# Side-chain recognition in a nanobody against a DUF1330 protein

The target was the DUF1330 domain-containing protein of Schistocephalus solidus.

Target sequence: MHFDSVKSAEQWCQCAPGFKQHDWLDDVDIFVLPINLPINDNAIVEIHLLNLRDSQLFESEFLKPYGKAIEEAGGVPFVIASSHVIRIRGIYNCNFFILTQWPSFEVAKNWHLSGSKFHF

Starting nanobody, numbered sequentially along the chain: DVQLVESGGGLVQAGGSLRLSCAASGFTLEDNTMYWGRQAPGKGREWVSGIYRGTGNTAYASSVKGRFTISRDNAKNTLYLQMNNLKPEDTALYYCVKLSLDYDEDDYRIIPEYYWGQGTQVTVSS

Predicted structure:
Amino acid sequence: MHFDSVKSAEQWCQCAPGFKQHDWLDDVDIFVLPINLPINDNAIVEIHLLNLRDSQLFESEFLKPYGKAIEEAGGVPFVIASSHVIRIRGIYNCNFFILTQWPSFEVAKNWHLSGSKFHF
Amino acid sequence: DVQLVESGGGLVQAGGSLRLSCAASGFTLEDNTMYWGRQAPGKGREWVSGIYRGTGNTAYASSVKGRFTISRDNAKNTLYLQMNNLKPEDTALYYCVKLSLDYDEDDYRIIPEYYWGQGTQVTVSS
Repeated sequence: MHFDSVKSAEQWCQCAPGFKQHDWLDDVDIFVLPINLPINDNAIVEIHLLNLRDSQLFESEFLKPYGKAIEEAGGVPFVIASSHVIRIRGIYNCNFFILTQWPSFEVAKNWHLSGSKFHF
Repeated sequence: DVQLVESGGGLVQAGGSLRLSCAASGFTLEDNTMYWGRQAPGKGREWVSGIYRGTGNTAYASSVKGRFTISRDNAKNTLYLQMNNLKPEDTALYYCVKLSLDYDEDDYRIIPEYYWGQGTQVTVSS
């Protein structure tokens, strides 16, 4: 689901009839991310939810080379700390989101089979 | 200043061919991932093809694979899209796109940014 602003997405989530009270639902975690992805008819989105022990070390030694490795492999990385993400609902604890867009499943598969030192 | 100028569009009969060009300035084309995108009337933008920084690996949307070929001429800083066996469904405004990754090390972020050209019209008649 895509909205033209984070505020519009937040308002929709809070007013949508499907989120309030349901007999089949105990709880749900809802996040709104300020992402700008191209529209594709066959895009594959890979999602990582991370709990980093040392986010400063991750940033200083991993983030930039990781992003470059993903791009060189044909992906488009989006990385954001949870402090910059609007939590609408839920208590799921993660401190980083990584969304990687791949043009096809085959390109994503080749990345995961590659032996890059920047895999998780 | 990033500038992308597309050319080579026009009217062509189904089964015909066209070669689109994108003259890039303000950056080195080889050092950046580049895409071709298109937008048909009344539809959203569609990714067509990409050529990835460094290695020059290429990828194609399923609707154009085997018919379209993306390439680049690093000496001329120009991106190309060779379109063969054109179909009426290929009618669209075609534009080149530069991917730029914005790394914000102070906020621990990677944010993709897209730079779009003005586009060149391709019209395929039946």

All structures and outcomes described here came from computation rather than measurement.

1. The first candidate changed tyrosine 103 to tryptophan and tyrosine 114 to glutamine, both in the CDR3 loop, and was predicted to bind far more weakly than the starting nanobody, which remained the working design. Tyr103 had lain against the target helix at Lys64 and Gly67 and hydrogen-bonded to the Lys68 backbone, whereas Tyr114 had only grazed the target. No reliable pose emerged to show which change mattered.

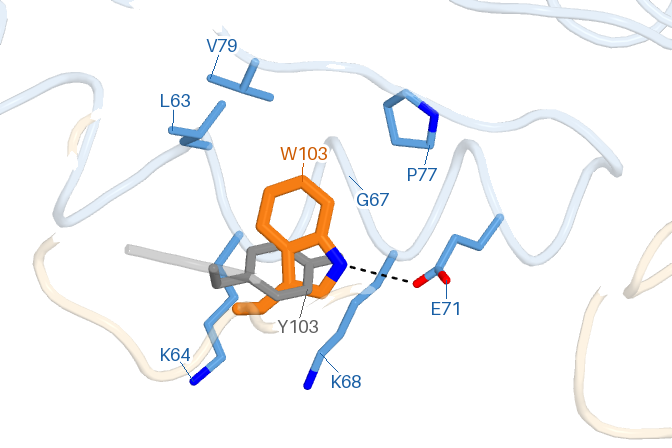
Tyrosine 103 (gray) to tryptophan (orange), with target residues including Lys64, Gly67 and Lys68 in blue. Here and below, any dashes link polar atoms that lie close in one sampled model; the text counts only contacts that most of the models share.

2. Relative to the working design, arginine 53 to leucine with proline 112 to glutamine made a poorer predicted binder. Arg53 in CDR2 had formed a salt bridge with target Glu71, and Pro112 had rested on target Val76 and Phe78. The new complex was uncertain, but losing either the charge pair or the nonpolar fit could have been costly.

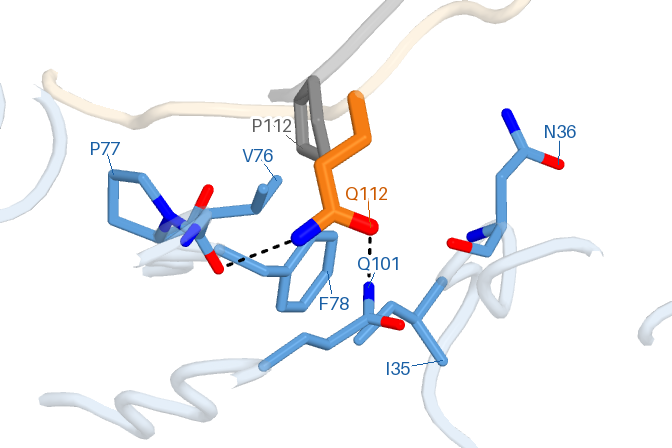
Proline 112 to glutamine, beside target Val76, Pro77 and Phe78.

3. The binder was modified by isoleucine 110 to leucine and isoleucine 111 to tryptophan, and its predicted affinity fell. Ile110 had paired backbones with target Val79 while contacting Leu63 and Pro77, and Ile111 had met target Phe78. This strand may be sensitive to side-chain shape, although the candidate could not be placed with confidence.

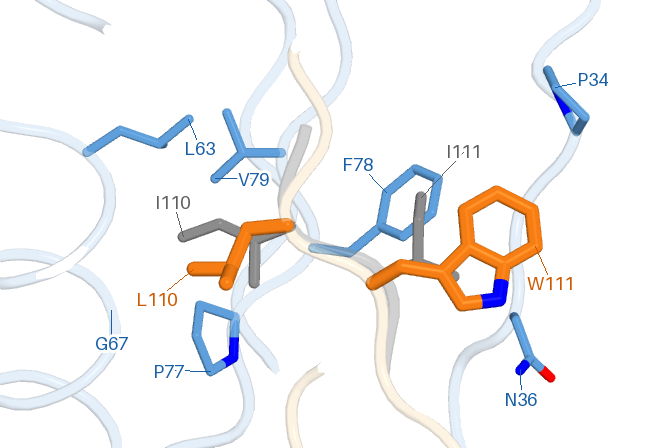
Isoleucine 110 to leucine and isoleucine 111 to tryptophan, near target Leu63, Phe78 and Val79.

4. Versus the working design, the candidate with threonine 33 to arginine and arginine 53 to tyrosine was expected to be much the weaker binder. Thr33 in CDR1 had hydrogen-bonded to target Glu71, the partner of binder Arg53. With no dependable pose, one could only infer that a relocated positive charge did not replace that arrangement.

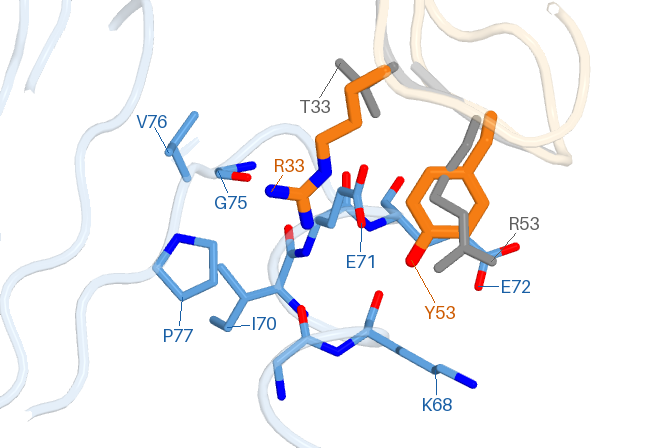
Threonine 33 to arginine and arginine 53 to tyrosine, overlaid on the earlier pose near target Glu71.

5. Threonine 33 to tyrosine with aspartate 107 to leucine made a far poorer predicted binder. The original residues had touched target Glu71 and His84, respectively. An aromatic ring may have crowded the glutamate, but the modelled complex was too uncertain to confirm this.

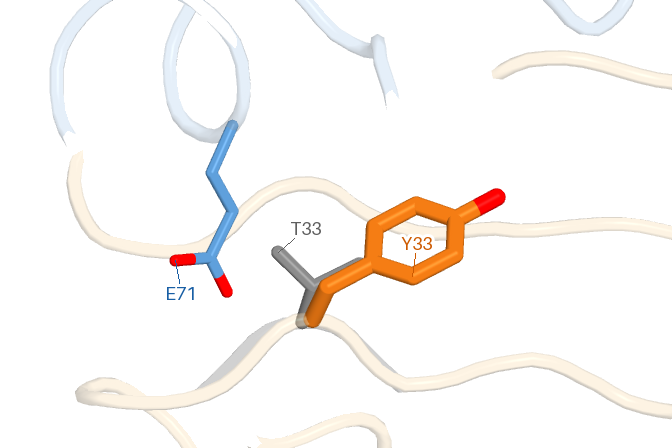
Threonine 33 to tyrosine, overlaid on the earlier pose beside target Glu71.

6. With tyrosine 52 to phenylalanine and tyrosine 114 to phenylalanine, predicted affinity rose, and this candidate became the working design. Phe52 kept the contact with target Gly74 and added Ala73. Phe114 settled against target Asn36, Ile39 and Val76, a region the tyrosine had only brushed. Removing the hydroxyls plausibly suited these largely nonpolar surfaces, though neither substitution was tested alone.

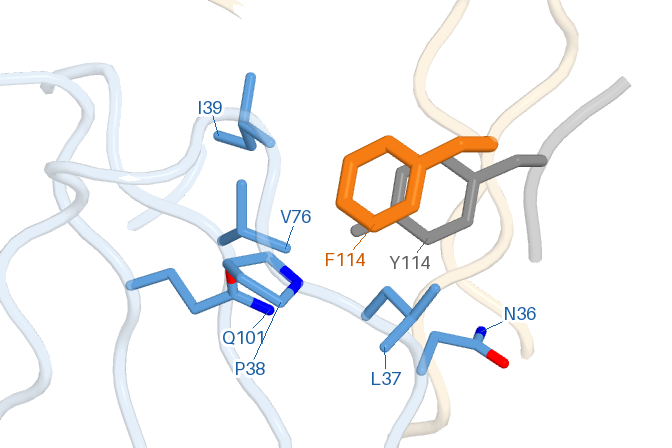
Tyrosine 114 to phenylalanine, near target Asn36, Ile39 and Val76.

7. The candidate carrying threonine 55 to lysine and aspartate 107 to proline was predicted to bind more strongly than the working design, and replaced it. Lys55 made no lasting contact where threonine had skimmed target Glu72, and Pro107 left target His84 for glancing contact with Glu59 and Leu63. These contacts did not explain the gain.

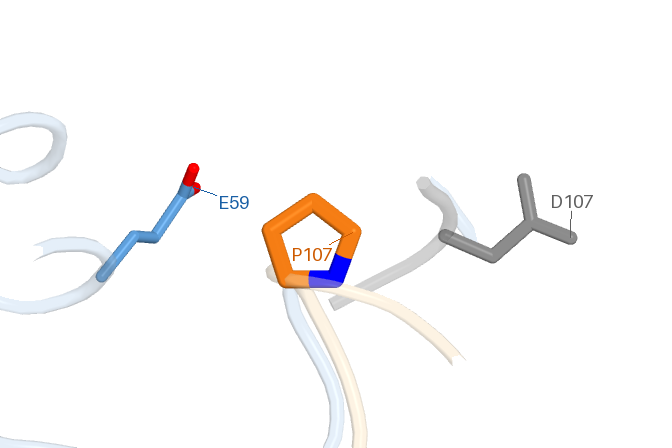
Aspartate 107 to proline near target Glu59, with the old binder overlaid on the new pose.

8. Relative to the working design, leucine 29 to valine with arginine 109 to asparagine made a poorer computed binder. Position 29 had no stable target contact before or after. Asn109 touched target His84 instead of Ile80, while binder Ile110 lost target Leu63 and Pro77. That loss may have outweighed new contacts from binder Tyr103 and Tyr108.

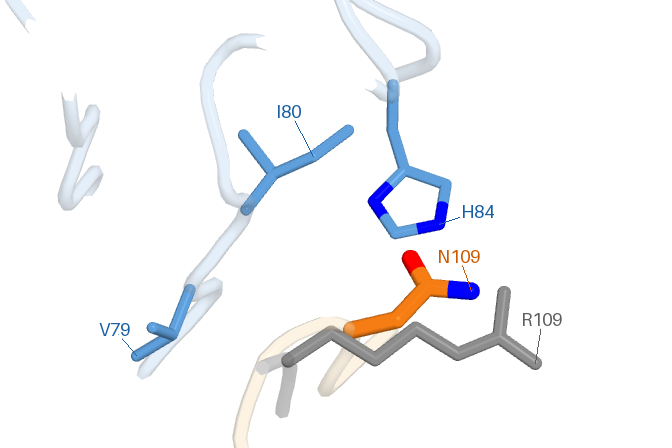
Arginine 109 to asparagine, near target Val79, Ile80 and His84.

9. The binder was next modified by arginine 109 to asparagine and glutamate 113 to arginine; its predicted affinity rose, and both were carried forward. This time Asn109 left target Ile80 to nestle against Leu63, Val79 and Phe96, hydrogen-bonding to Glu59 and the backbones of Val79 and Ala81. Its short amide appeared well suited to this strand edge. Arg113, like the glutamate, scarcely reached target Asn36. Given candidate 8, any benefit of Asn109 apparently depended on its accompanying substitution.

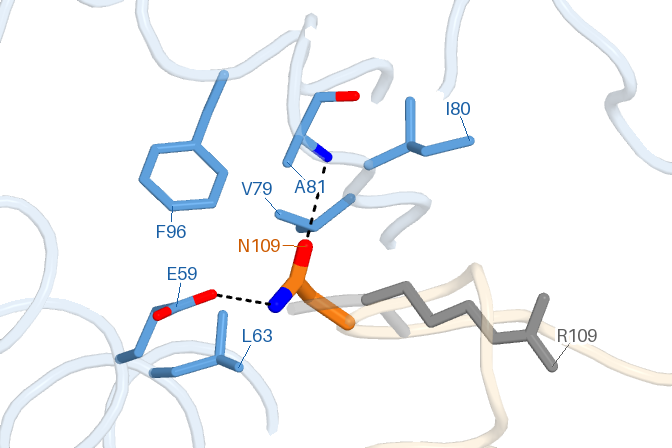
Arginine 109 to asparagine, among target Glu59, Leu63, Val79, Ala81 and Phe96.

10. Versus the working design, the candidate with phenylalanine 52 to serine and isoleucine 111 to aspartate was predicted to be far weaker. Ser52 kept target Glu72 but lost Ala73 and Gly74, and Asp111 only brushed target Asn36, where isoleucine had packed. Reduced nonpolar coverage was a likely cause, and binder Tyr103 also lost its hydrogen bond.

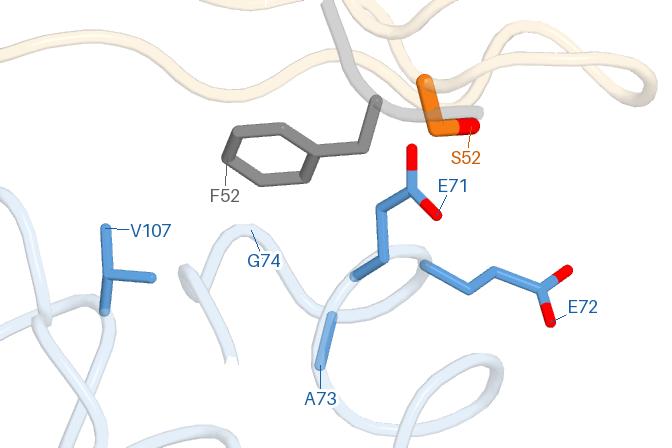
Phenylalanine 52 to serine, beside target Glu72, Ala73 and Gly74.

11. Proline 107 to aspartate with isoleucine 110 to leucine made a much poorer predicted binder. Both positions kept their target partners: His84 for residue 107, and Leu63, Pro77 and Val79 for residue 110. However, binder Tyr103 lost target Gly67 and its bond to Lys68. Altered branching or loop stiffness may have shifted CDR3, at a cost that a new salt bridge from binder Glu105 to target Lys64 did not repay.

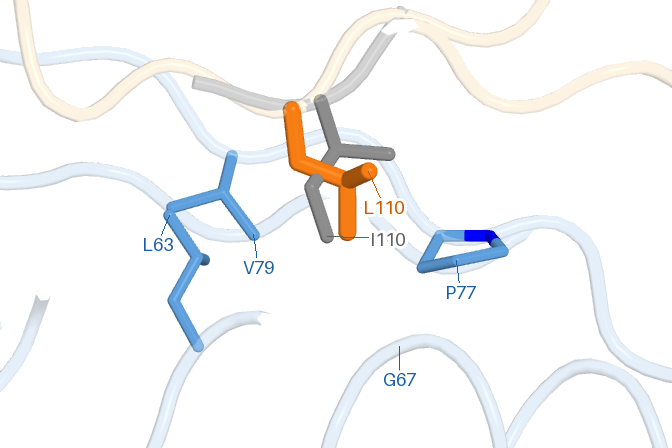
Isoleucine 110 to leucine, among target Leu63, Gly67, Pro77 and Val79.

12. With leucine 99 to lysine and tyrosine 103 to phenylalanine, computed affinity fell sharply. Leu99 had lain against target Glu71 and Val76, and lysine brought charge to this partly nonpolar site. Phenylalanine lacked the hydroxyl needed to bond to the target Lys68 backbone. Either could have hurt, and no trustworthy pose distinguished them.

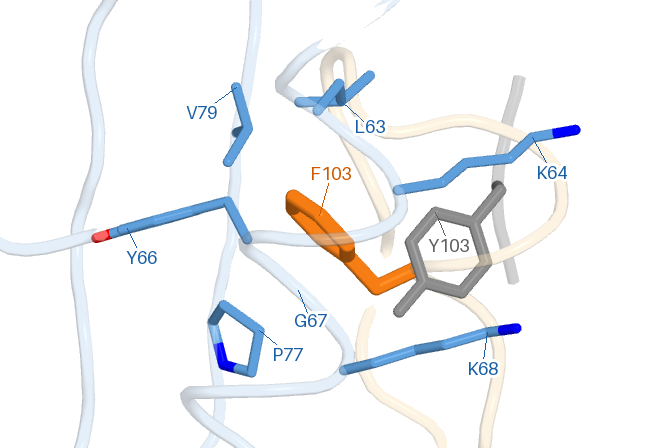
Tyrosine 103 to phenylalanine, overlaid on the earlier pose near target Lys64, Gly67 and Lys68.

13. The candidate bearing phenylalanine 52 to aspartate and proline 112 to serine was expected to bind far more weakly than the working design. Phe52 had covered target Glu72 through Gly74, and Pro112 target Val76 through Phe78. The new placement was unresolved, but small polar groups probably covered these surfaces poorly, and aspartate may have repelled Glu72.

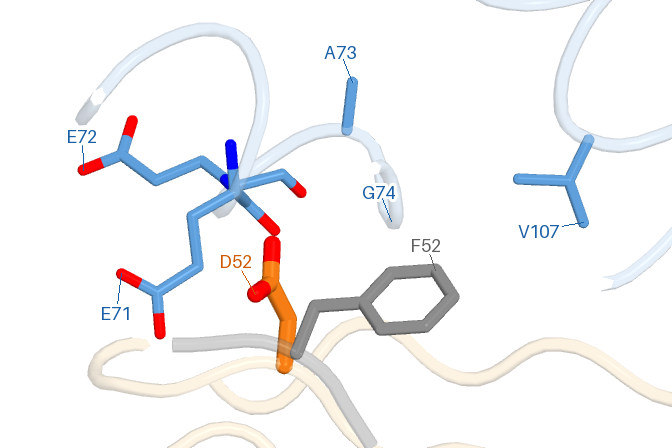
Phenylalanine 52 to aspartate, overlaid on the earlier pose near target Glu72, Ala73 and Gly74.

14. Relative to the working design, proline 107 to aspartate with phenylalanine 114 to valine made a poorer predicted binder. Asp107 added a hydrogen bond to target His84, but Val114 lost target Val76 and hardly reached Ile39. Valine was perhaps too short for this patch, although the loss of proline could also have contributed.

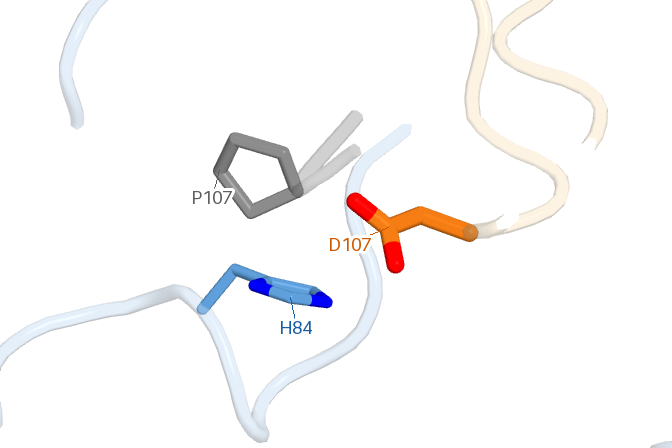
Proline 107 to aspartate beside target His84, with the old binder overlaid on the new pose.

15. The binder was modified by tyrosine 35 to tryptophan and tyrosine 103 to tryptophan, and its predicted affinity dropped steeply. Trp35 in CDR1 kept target Ile39 and added Val76. Trp103 spread onto target Leu63, Pro77 and Val79 and hydrogen-bonded to Glu71 instead of Lys68. Meanwhile binder Thr33 and Leu99 lost Glu71, suggesting that the larger rings gained contacts by displacing more useful ones.

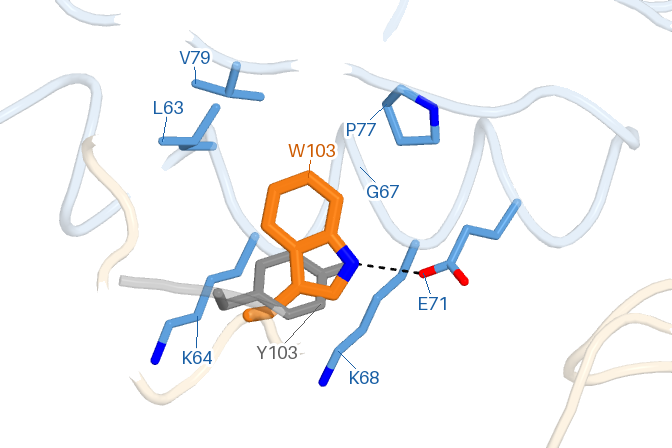
Tyrosine 103 to tryptophan, near target Leu63, Lys68, Glu71 and Pro77.

16. Versus the working design, the candidate with asparagine 109 to valine and isoleucine 111 to phenylalanine was the weaker predicted binder. Val109 touched only target Ile80, without the asparagine's hydrogen bonds, and Phe111 met target Phe78 instead of Asn36. Binder Tyr103 also lost its bond to the helix, so a weakened polar network was a plausible cause.

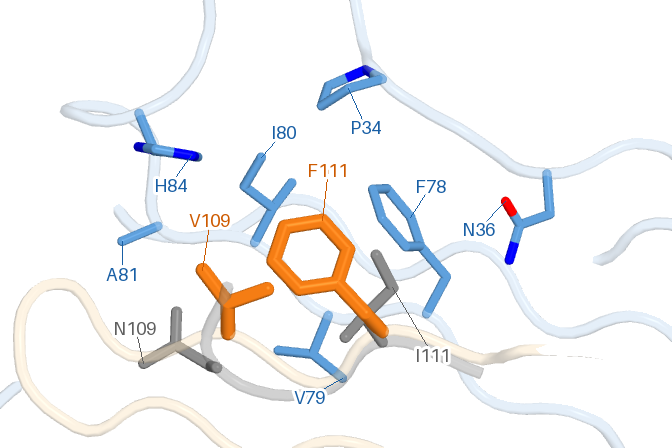
Asparagine 109 to valine and isoleucine 111 to phenylalanine, near target Asn36, Phe78 and Ile80.

17. Threonine 33 to lysine with tyrosine 108 to methionine made a far poorer predicted binder. Thr33 had bonded to target Glu71, and Tyr108 had covered target Pro34, Phe78 and Ile80. No reliable complex resulted. Lysine, like arginine and tyrosine before it, may have been too large at position 33, or the ring at 108 may have been missed.

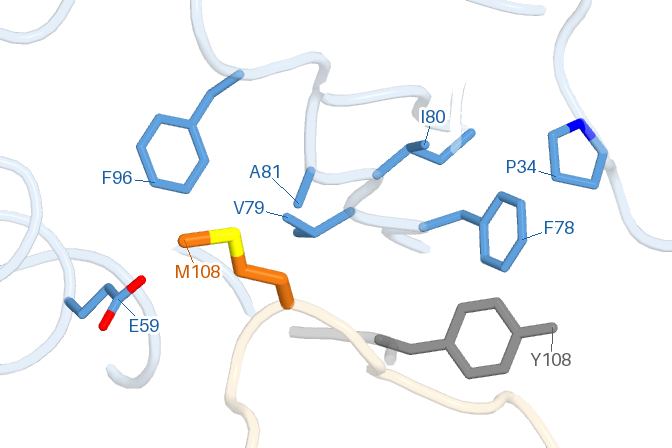
Tyrosine 108 to methionine, overlaid on the earlier pose near target Pro34, Phe78 and Ile80.

The best design was candidate 9, which also carried the substitutions of candidates 6 and 7. Its interface was modelled with confidence, and it was predicted to bind far better than the starting nanobody.

Final sequence: DVQLVESGGGLVQAGGSLRLSCAASGFTLEDNTMYWGRQAPGKGREWVSGIFRGKGNTAYASSVKGRFTISRDNAKNTLYLQMNNLKPEDTALYYCVKLSLDYDEDPYNIIPRFYWGQGTQVTVSS

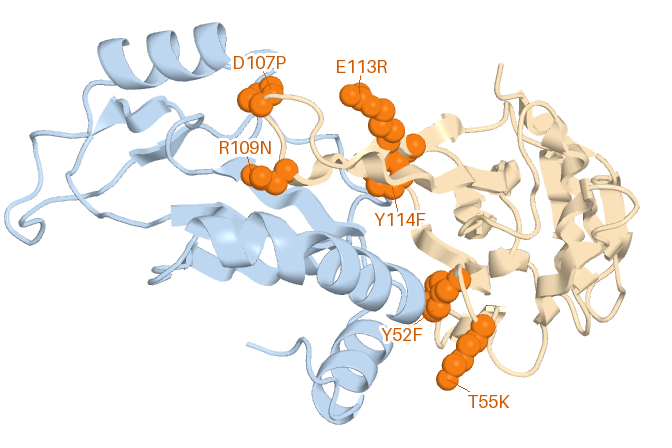
The final complex, with the target pale blue, the binder pale orange and side chains that differ from the start as orange spheres.

Because substitutions came in pairs, preferences at single positions remained inferences. The predictions favored a binder that surrounded target Glu71 with a small hydrogen-bonding Thr33, a positive Arg53 and nonpolar Leu99 and Leu101, while Tyr103 bonded to the backbone of the same helix. Along the target strand from Val76 to Ala81, they favored a CDR3 with aromatic Tyr108, the amide of Asn109 (accompanied by Arg113), branched Ile110 and compact Pro112. Phenylalanines at binder positions 52 and 114 suited the patches around target Ala73 and Ile39, and Lys55 with Pro107 was favored for no evident structural reason.

The predictions disfavored candidates with bulky residues at binder position 33, small polar residues at 52, polar residues at 112, leucine at 110, or replacements of Tyr103 or Ile111. Above all, they favored preserving the hydrogen bonds to the target's helix and strand over adding contacts at their expense.